Our starting design was a nanobody of 126 residues, and the model could not place it with any certainty on its target, a DUF2794 domain-containing protein. Everything said here about structures and binding comes from computation, with nothing measured.

The target sequence was: MARLPPEDAVSQPPRRTIFFDRRELGAILSAYGRGVAQGDWKDYAMDALSDRALFSIYRRASENPLYQIEKRPELANRQGAWAILSAQGMVLRRGRDLATLLRFFDRKRFALIGE

The nanobody started as: EVQLVESGGGVVQPGGSLRLSCAASGFTFELYRMYWYRQAAGIERELIASIAIFSSPKYVKSVKGRFTISRDNSENTMYLQMNSLRAEDTGLYYCAKGKTAGSLDPLPPEEAMDYWGQGTLVTVSS

Predicted complex (target, then binder):
Amino acid sequence: MARLPPEDAVSQPPRRTIFFDRRELGAILSAYGRGVAQGDWKDYAMDALSDRALFSIYRRASENPLYQIEKRPELANRQGAWAILSAQGMVLRRGRDLATLLRFFDRKRFALIGE
Amino acid sequence: EVQLVESGGGVVQPGGSLRLSCAASGFTFELYRMYWYRQAAGIERELIASIAIFSSPKYVKSVKGRFTISRDNSENTMYLQMNSLRAEDTGLYYCAKGKTAGSLDPLPPEEAMDYWGQGTLVTVSS
Repeated sequence: MARLPPEDAVSQPPRRTIFFDRRELGAILSAYGRGVAQGDWKDYAMDALSDRALFSIYRRASENPLYQIEKRPELANRQGAWAILSAQGMVLRRGRDLATLLRFFDRKRFALIGE
Repeated sequence: EVQLVESGGGVVQPGGSLRLSCAASGFTFELYRMYWYRQAAGIERELIASIAIFSSPKYVKSVKGRFTISRDNSENTMYLQMNSLRAEDTGLYYCAKGKTAGSLDPLPPEEAMDYWGQGTLVTVSS
């Protein structure tokens, strides 16, 4: 992953950036689309950084993200490369498997209390 | 290499319709908000519409209700359906890609774009 150039134009300054691959993006965008369909999520942003990739989910573009999906490859063999962060930057869930991690959002949608 | 190739321009009468296409390659198309701009002779290039995955299209006032932007992510292609064309719609139509992925910037300044197509000419004449 870190050996591939960013998907955007070659004018980007970092030589080594962490980004989501095609399969990862497919899973993330599928989960995002479900959140949009429920009416809670309005916008997203992506950041490719030297140590992590972030997919940020917004209710309003002028506010902090509601959630961020974070990829940190350096943690892959420890507590897991994937995390969901709160608006305050707290880790709400960490794991090694992205698809399993993303079910966090499905469980919130089906909860009887806290909807 | 990022490439954007517009097509579908032509000559039409006022009240007519055209459908423009923008074929994209060299980047993960579905992650980016994509933009249509146009440029009439002697005028600065103006943003007219934009679209991101899973969000409502955005339009400037002069084209809202007449133009429809859409995208087909499986074909890496964006479209602009132009109906009820007027003489003032005459110009060179460009598609553009923003510098960053995301949906946050629906009507940004031109400087936010890093790649442009060659343009396709639309002429509306009586």

Residues are numbered sequentially along each chain, without an antibody numbering scheme. Each step was made on the running best, initially the starting design.

We began in the binder's CDR3 loop with L104->F, and predicted affinity went down. An aromatic ring replaced a smaller aliphatic side chain, but neither version had a dependable pose, so contacts could not explain the drop.

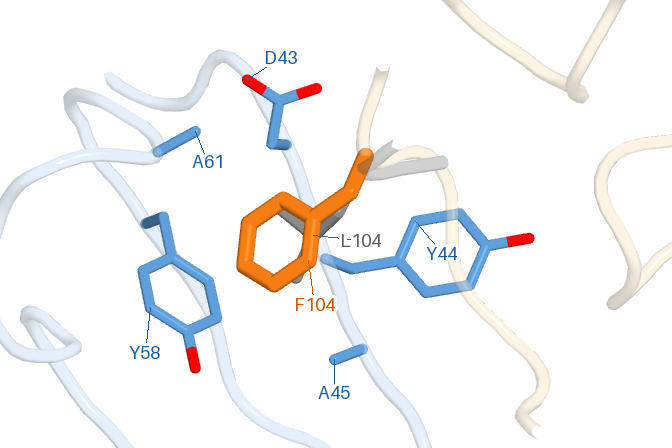
The binder's L104->F change, with the old side chain gray, the new one orange, and target residues D43, Y44, A45, Y58 and A61 blue. Here and below, any dashes link polar atoms that lie close in one sampled model; the text counts only contacts that most of the models share.

Per the model, A101->I, in the same loop, probably lowered affinity for the target. Isoleucine added branched bulk beside the backbone, which the loop may have accommodated poorly, though the binder's placement remained too uncertain to tell.

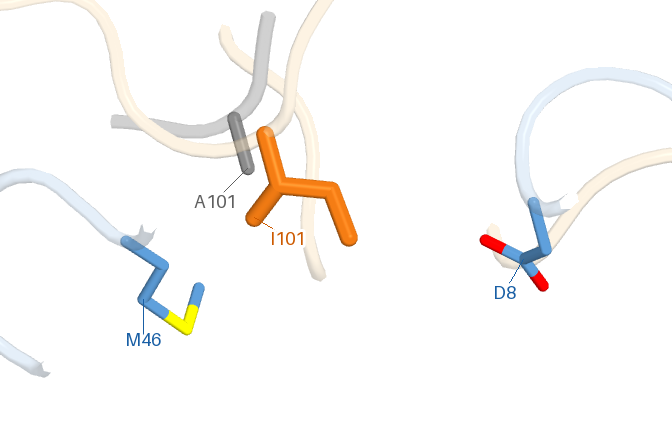
The binder's A101->I change, with target residues D8 and M46.

With S103->P, also in CDR3, the modelled association seemed to deteriorate. Proline removed both a hydroxyl and a backbone NH, so lost hydrogen bonding was one possibility, without a reliable pose to check it against.

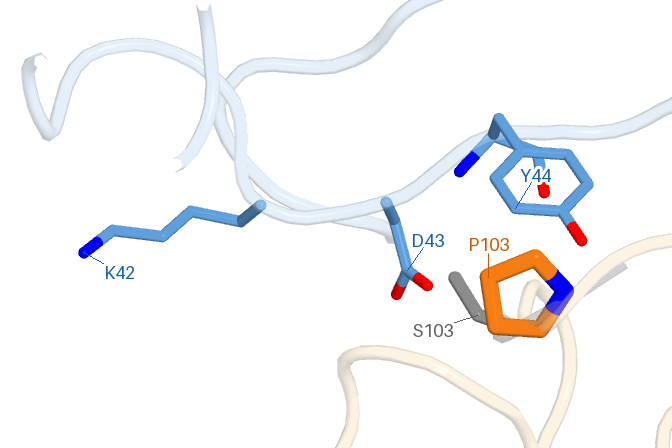
The binder's S103->P change, with target residues K42, D43 and Y44.

Over in CDR2, predicted affinity for the F54->S variant went down. A small polar side chain offered much less hydrophobic surface to bury than the ring had, but I cannot point to a particular lost contact.

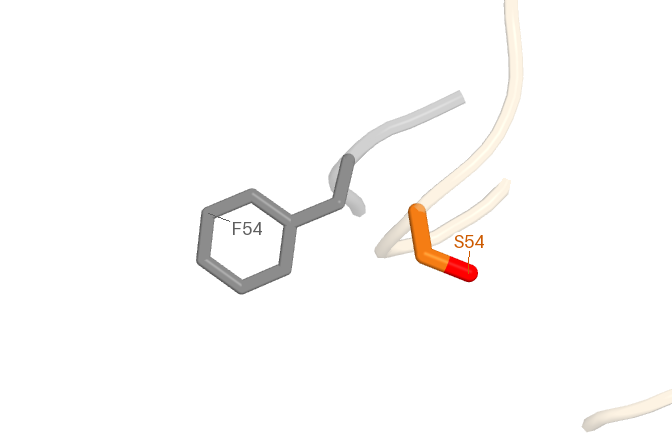
The F54->S change, with the old binder laid onto the new pose.

Back in CDR3, the model suggested that S103->N lowered affinity. Asparagine kept the position polar while changing its reach and shape, and the binder still found no settled position.

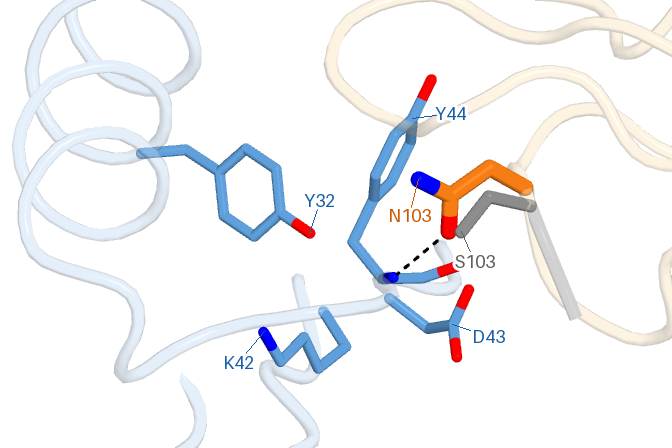
The binder's S103->N change, with target residues Y32, K42, D43 and Y44.

With G102->F, one residue earlier, the computed association appeared to weaken. Glycine allows backbone angles that other residues resist, so the ring may have strained or crowded the loop. There were no trustworthy contacts to consult.

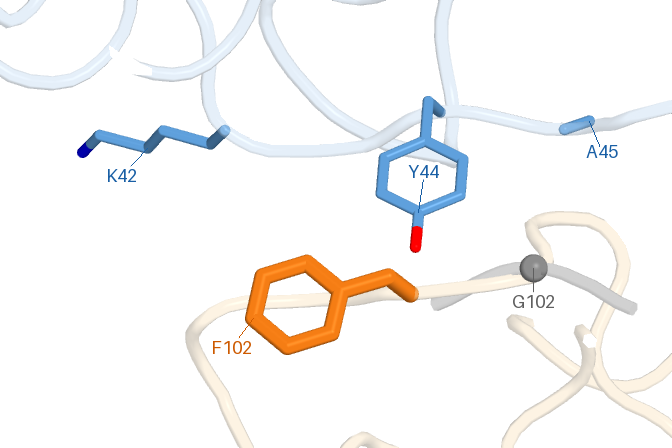
The binder's G102->F change, with target residues K42, Y44 and A45.

Predicted affinity for the K97->H variant fell. A flexible, positive side chain at the base of CDR3 became a mostly neutral ring, and with the pose unresolved, the cause stayed open.

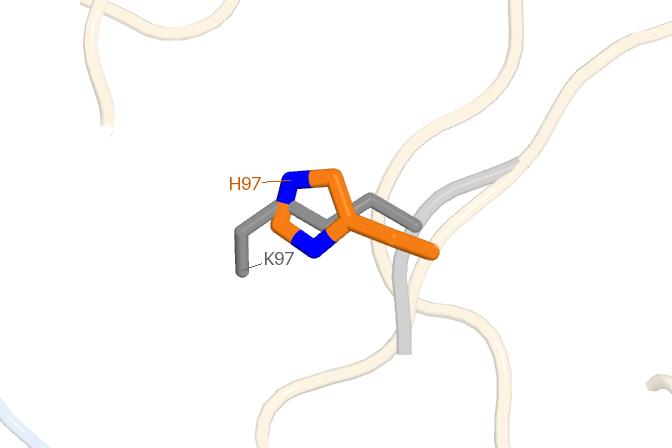
The K97->H change, with the old binder laid onto the new pose.

The next step paired Y32->I in the binder's CDR1 with S103->T in CDR3, and per the model it probably lowered affinity. Both introduced branching near the backbone, but their effects could not be separated, and no clear interface emerged. The starting design remained the running best.

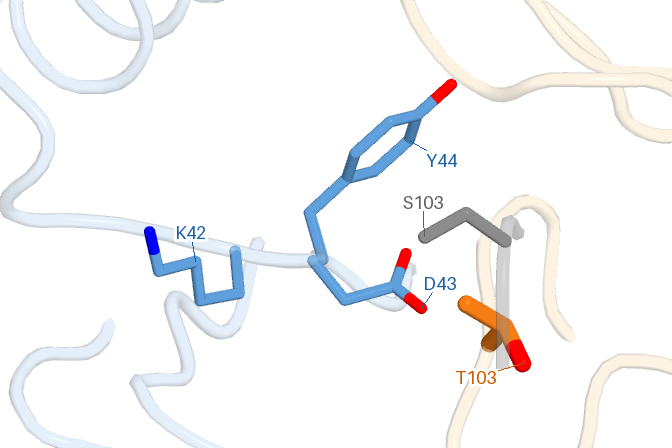
The binder's S103->T change, with target residues K42, D43 and Y44.

With L31->I in CDR1, the predicted association seemed to improve. Where the leucine version had no dependable placement, the binder now took a defined pose. Its I31 rested against target L25 and M46, and its backbone formed a hydrogen bond to target Y44. Leucine and isoleucine are equal in size and both hydrophobic, so I would infer that shape mattered: moving the branch may have fitted this nonpolar patch better or steadied the backbone. This variant became the running best.

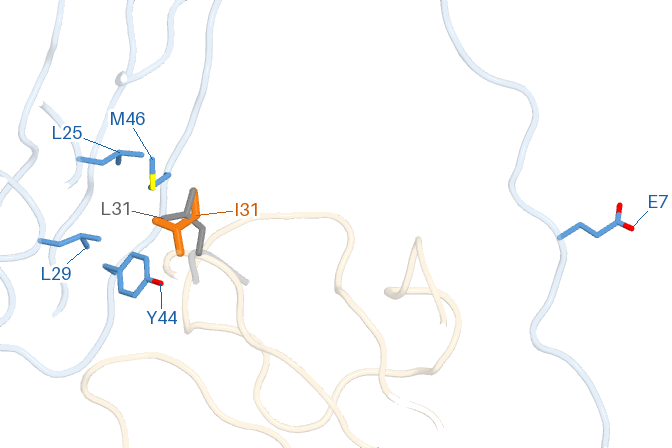
The binder's L31->I change, with target residues E7, L25, L29, Y44 and M46.

Predicted affinity for the E110->P variant, in CDR3, went down sharply, and the defined pose was lost. E110 had made no lasting contact with the target, so the contacts did not explain this. Proline may have acted indirectly, by restricting the shape of the loop.

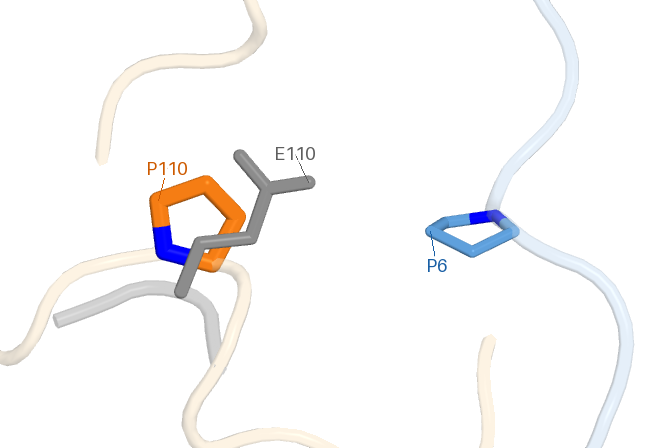
The E110->P variant laid onto the earlier design's pose, with target residue P6.

According to the model, I53->K in CDR2 probably lowered affinity a great deal. The binder's I53 had nestled against target L29 and Y44, whereas the lysine variant could not be placed reliably. Burying a charge against a leucine and an aromatic ring is costly, which was a plausible reason. We kept I53.

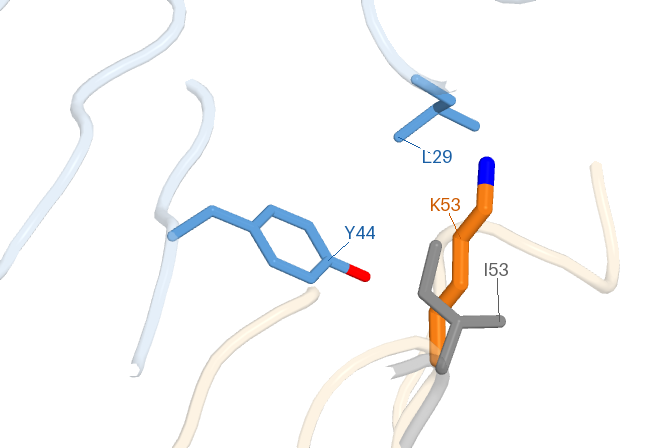
The I53->K variant laid onto the earlier design's pose, with target residues L29 and Y44.

With E30->V in CDR1 and L104->F in CDR3 together, the modelled association seemed to improve. The pose shifted, although both positions kept their partners. The binder's V30 touched target L29, as E30 had, and F104 lay against target D43, A45, Y58 and A61, as L104 had. Valine may have been a better neighbour for a leucine than a charged glutamate was, and the new ring may have suited target Y58. This step alone could not divide the credit, and you will recall that L104->F by itself had fared worse on the starting design. Both changes entered the running best.

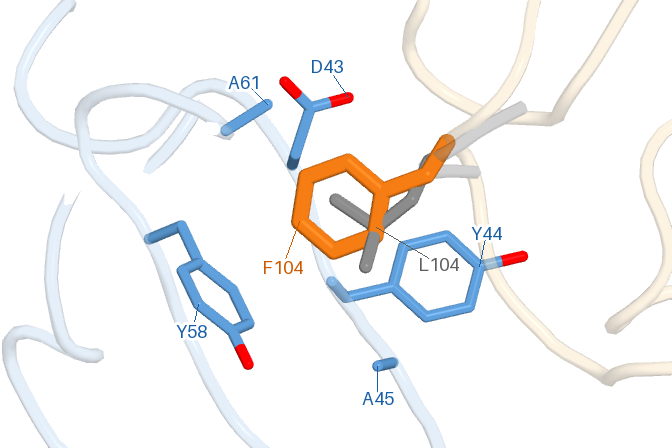
The binder's L104->F change, with target residues D43, Y44, A45, Y58 and A61.

Predicted affinity for the F104->I variant dropped steeply. The ring had covered target D43, A45, Y58 and A61, and with isoleucine the pose became uncertain. Hydrophobic character alone was apparently not enough here.

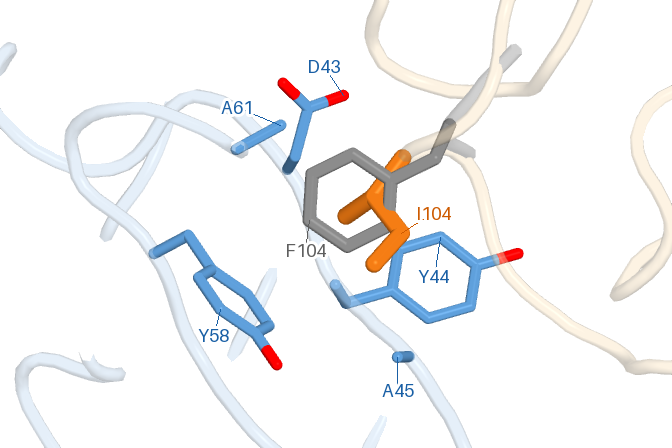
The binder's F104->I change, with target residues D43, Y44, A45, Y58 and A61.

Per the model, F104->V probably cut affinity heavily as well, and the binder again lost its defined placement. Valine and isoleucine both branch at the beta carbon, so they may have crowded the loop backbone or failed to reach across the patch that the ring had covered. The running best kept F104.

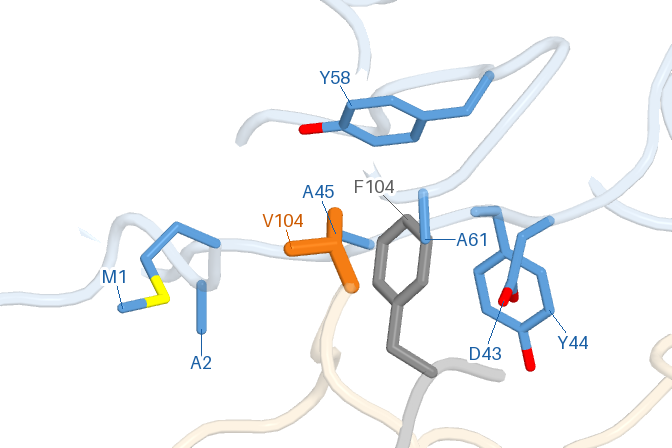
The binder's F104->V change, with target residues including D43, Y44, A45, Y58 and A61.

With T100->R in CDR3, the computed association appeared to strengthen. The binder's T100 had had no consistent partner, while R100 formed a salt bridge with target D47. Arginine's length and positive charge probably let it reach an acidic group on the target's strand that the short, neutral threonine could not use. R100 was carried forward.

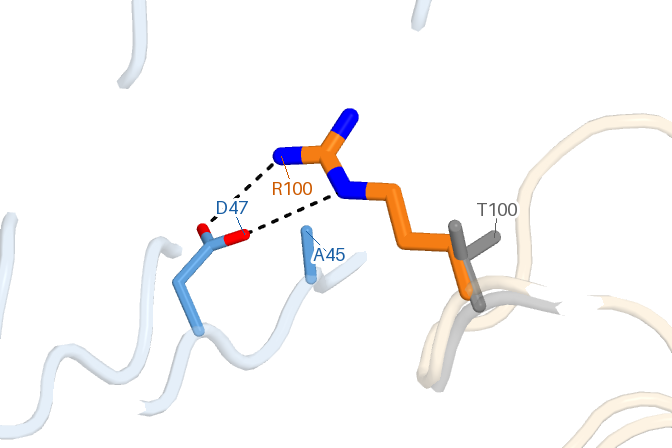
The binder's T100->R change, with target residues A45 and D47.

Predicted affinity for the variant combining F54->N and S103->N went down by a wide margin, and its pose was no longer dependable. The binder's F54 had lain against Y32, G33 and V36 on a target helix, where the glycine presumably left room for a flat ring. The binder's S103 had hydrogen bonded to target D43 and sat close against target Y44, bonding to that residue's backbone through both its own backbone and its hydroxyl. Asparagine may have been too polar for the first site and too large for the second. Either could have caused the loss, and neither was kept.

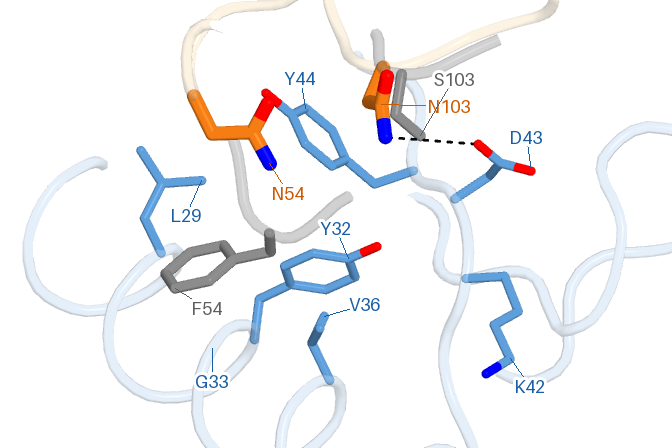
The binder's F54->N and S103->N changes, with target residues L29, Y32, G33, V36, K42, D43 and Y44.

In the model, F104->L, a return to the starting residue, probably boosted affinity. F104 had by then been touching target D43, Y44, A45, Y58 and A61. L104 kept D43, Y58 and A61, and elsewhere the binder's V30 lost touch with target L29. The contacts therefore offered no direct explanation for the gain. Leucine, which like phenylalanine is unbranched at the beta carbon, may simply have fitted with less strain. The result also hinted that V30 had been the useful half of the earlier pair, although R100 had arrived in between. This became the running best.

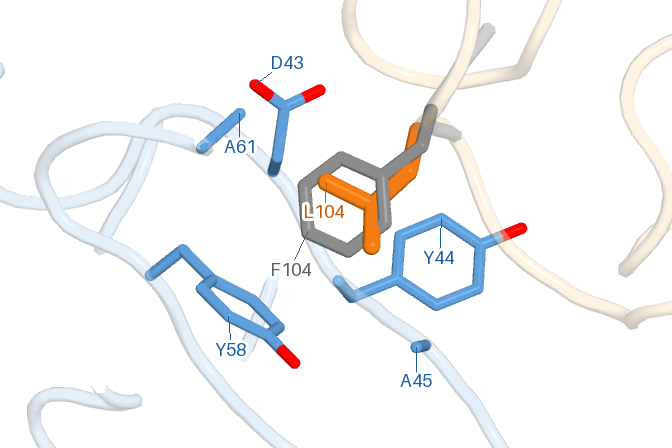
The binder's F104->L change, with target residues D43, Y44, A45, Y58 and A61.

With E110->P on this background, the predicted association seemed to hold. Neither glutamate nor proline engaged the target in any sustained way. The same change had been very damaging earlier, so perhaps a binder carrying V30 and R100 could better tolerate a stiffened loop. The running best kept E110.

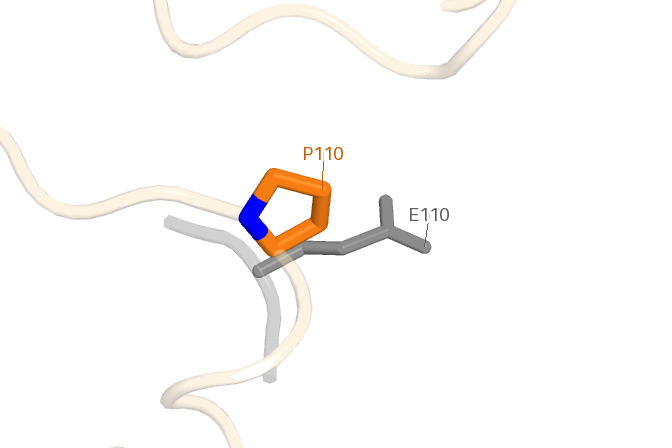
The binder's E110->P change, with no target residue near enough to be drawn.

The best design overall carried E30->V, L31->I and T100->R. It had a well-defined modelled interface and was predicted to bind far better than the starting design.

Its sequence was: EVQLVESGGGVVQPGGSLRLSCAASGFTFVIYRMYWYRQAAGIERELIASIAIFSSPKYVKSVKGRFTISRDNSENTMYLQMNSLRAEDTGLYYCAKGKRAGSLDPLPPEEAMDYWGQGTLVTVSS

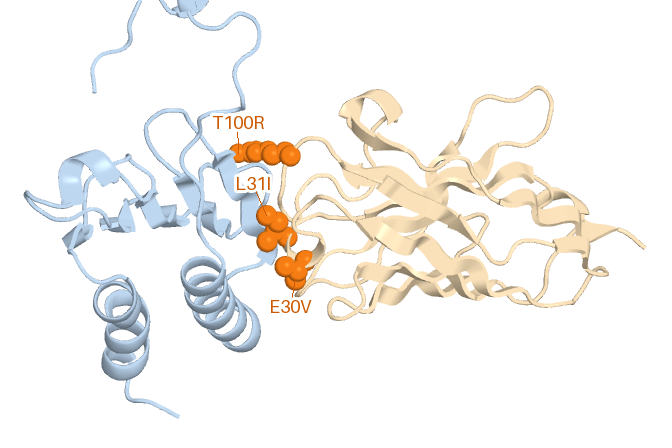
The whole final complex, with the target pale blue, the binder pale orange, and the side chains that differ from the start as orange spheres.

So what did this target want from a binder? Along its helical surface and the neighbouring strand, the predictions favored hydrophobic side chains of particular shapes: binder I31 against target L25 and M46, binder I53 against target L29 and Y44, and the ring of binder F54 over target Y32, G33 and V36. Valine at binder position 30 accompanied a predicted gain but was never tested alone.

Along the strand itself, they favored small CDR3 residues that let the backbones meet, with binder A101 pairing with target M46, and binder S103 pairing with target Y44 while also hydrogen bonding to target D43. On either side of that stretch, they preferred a long, positive arginine at binder position 100 to reach target D47, and leucine at 104 against target D43, Y58 and A61, with phenylalanine a workable second choice.

The predictions argued against a positive charge at binder position 53 and beta branching at 104. More tentatively, since the evidence came from uncertain poses or paired changes, they disfavored small polar residues at 54, extra bulk at 101 or 102, histidine at 97, and every replacement tried for S103. Proline at 110 brought no predicted benefit, and its cost depended on the rest of the binder.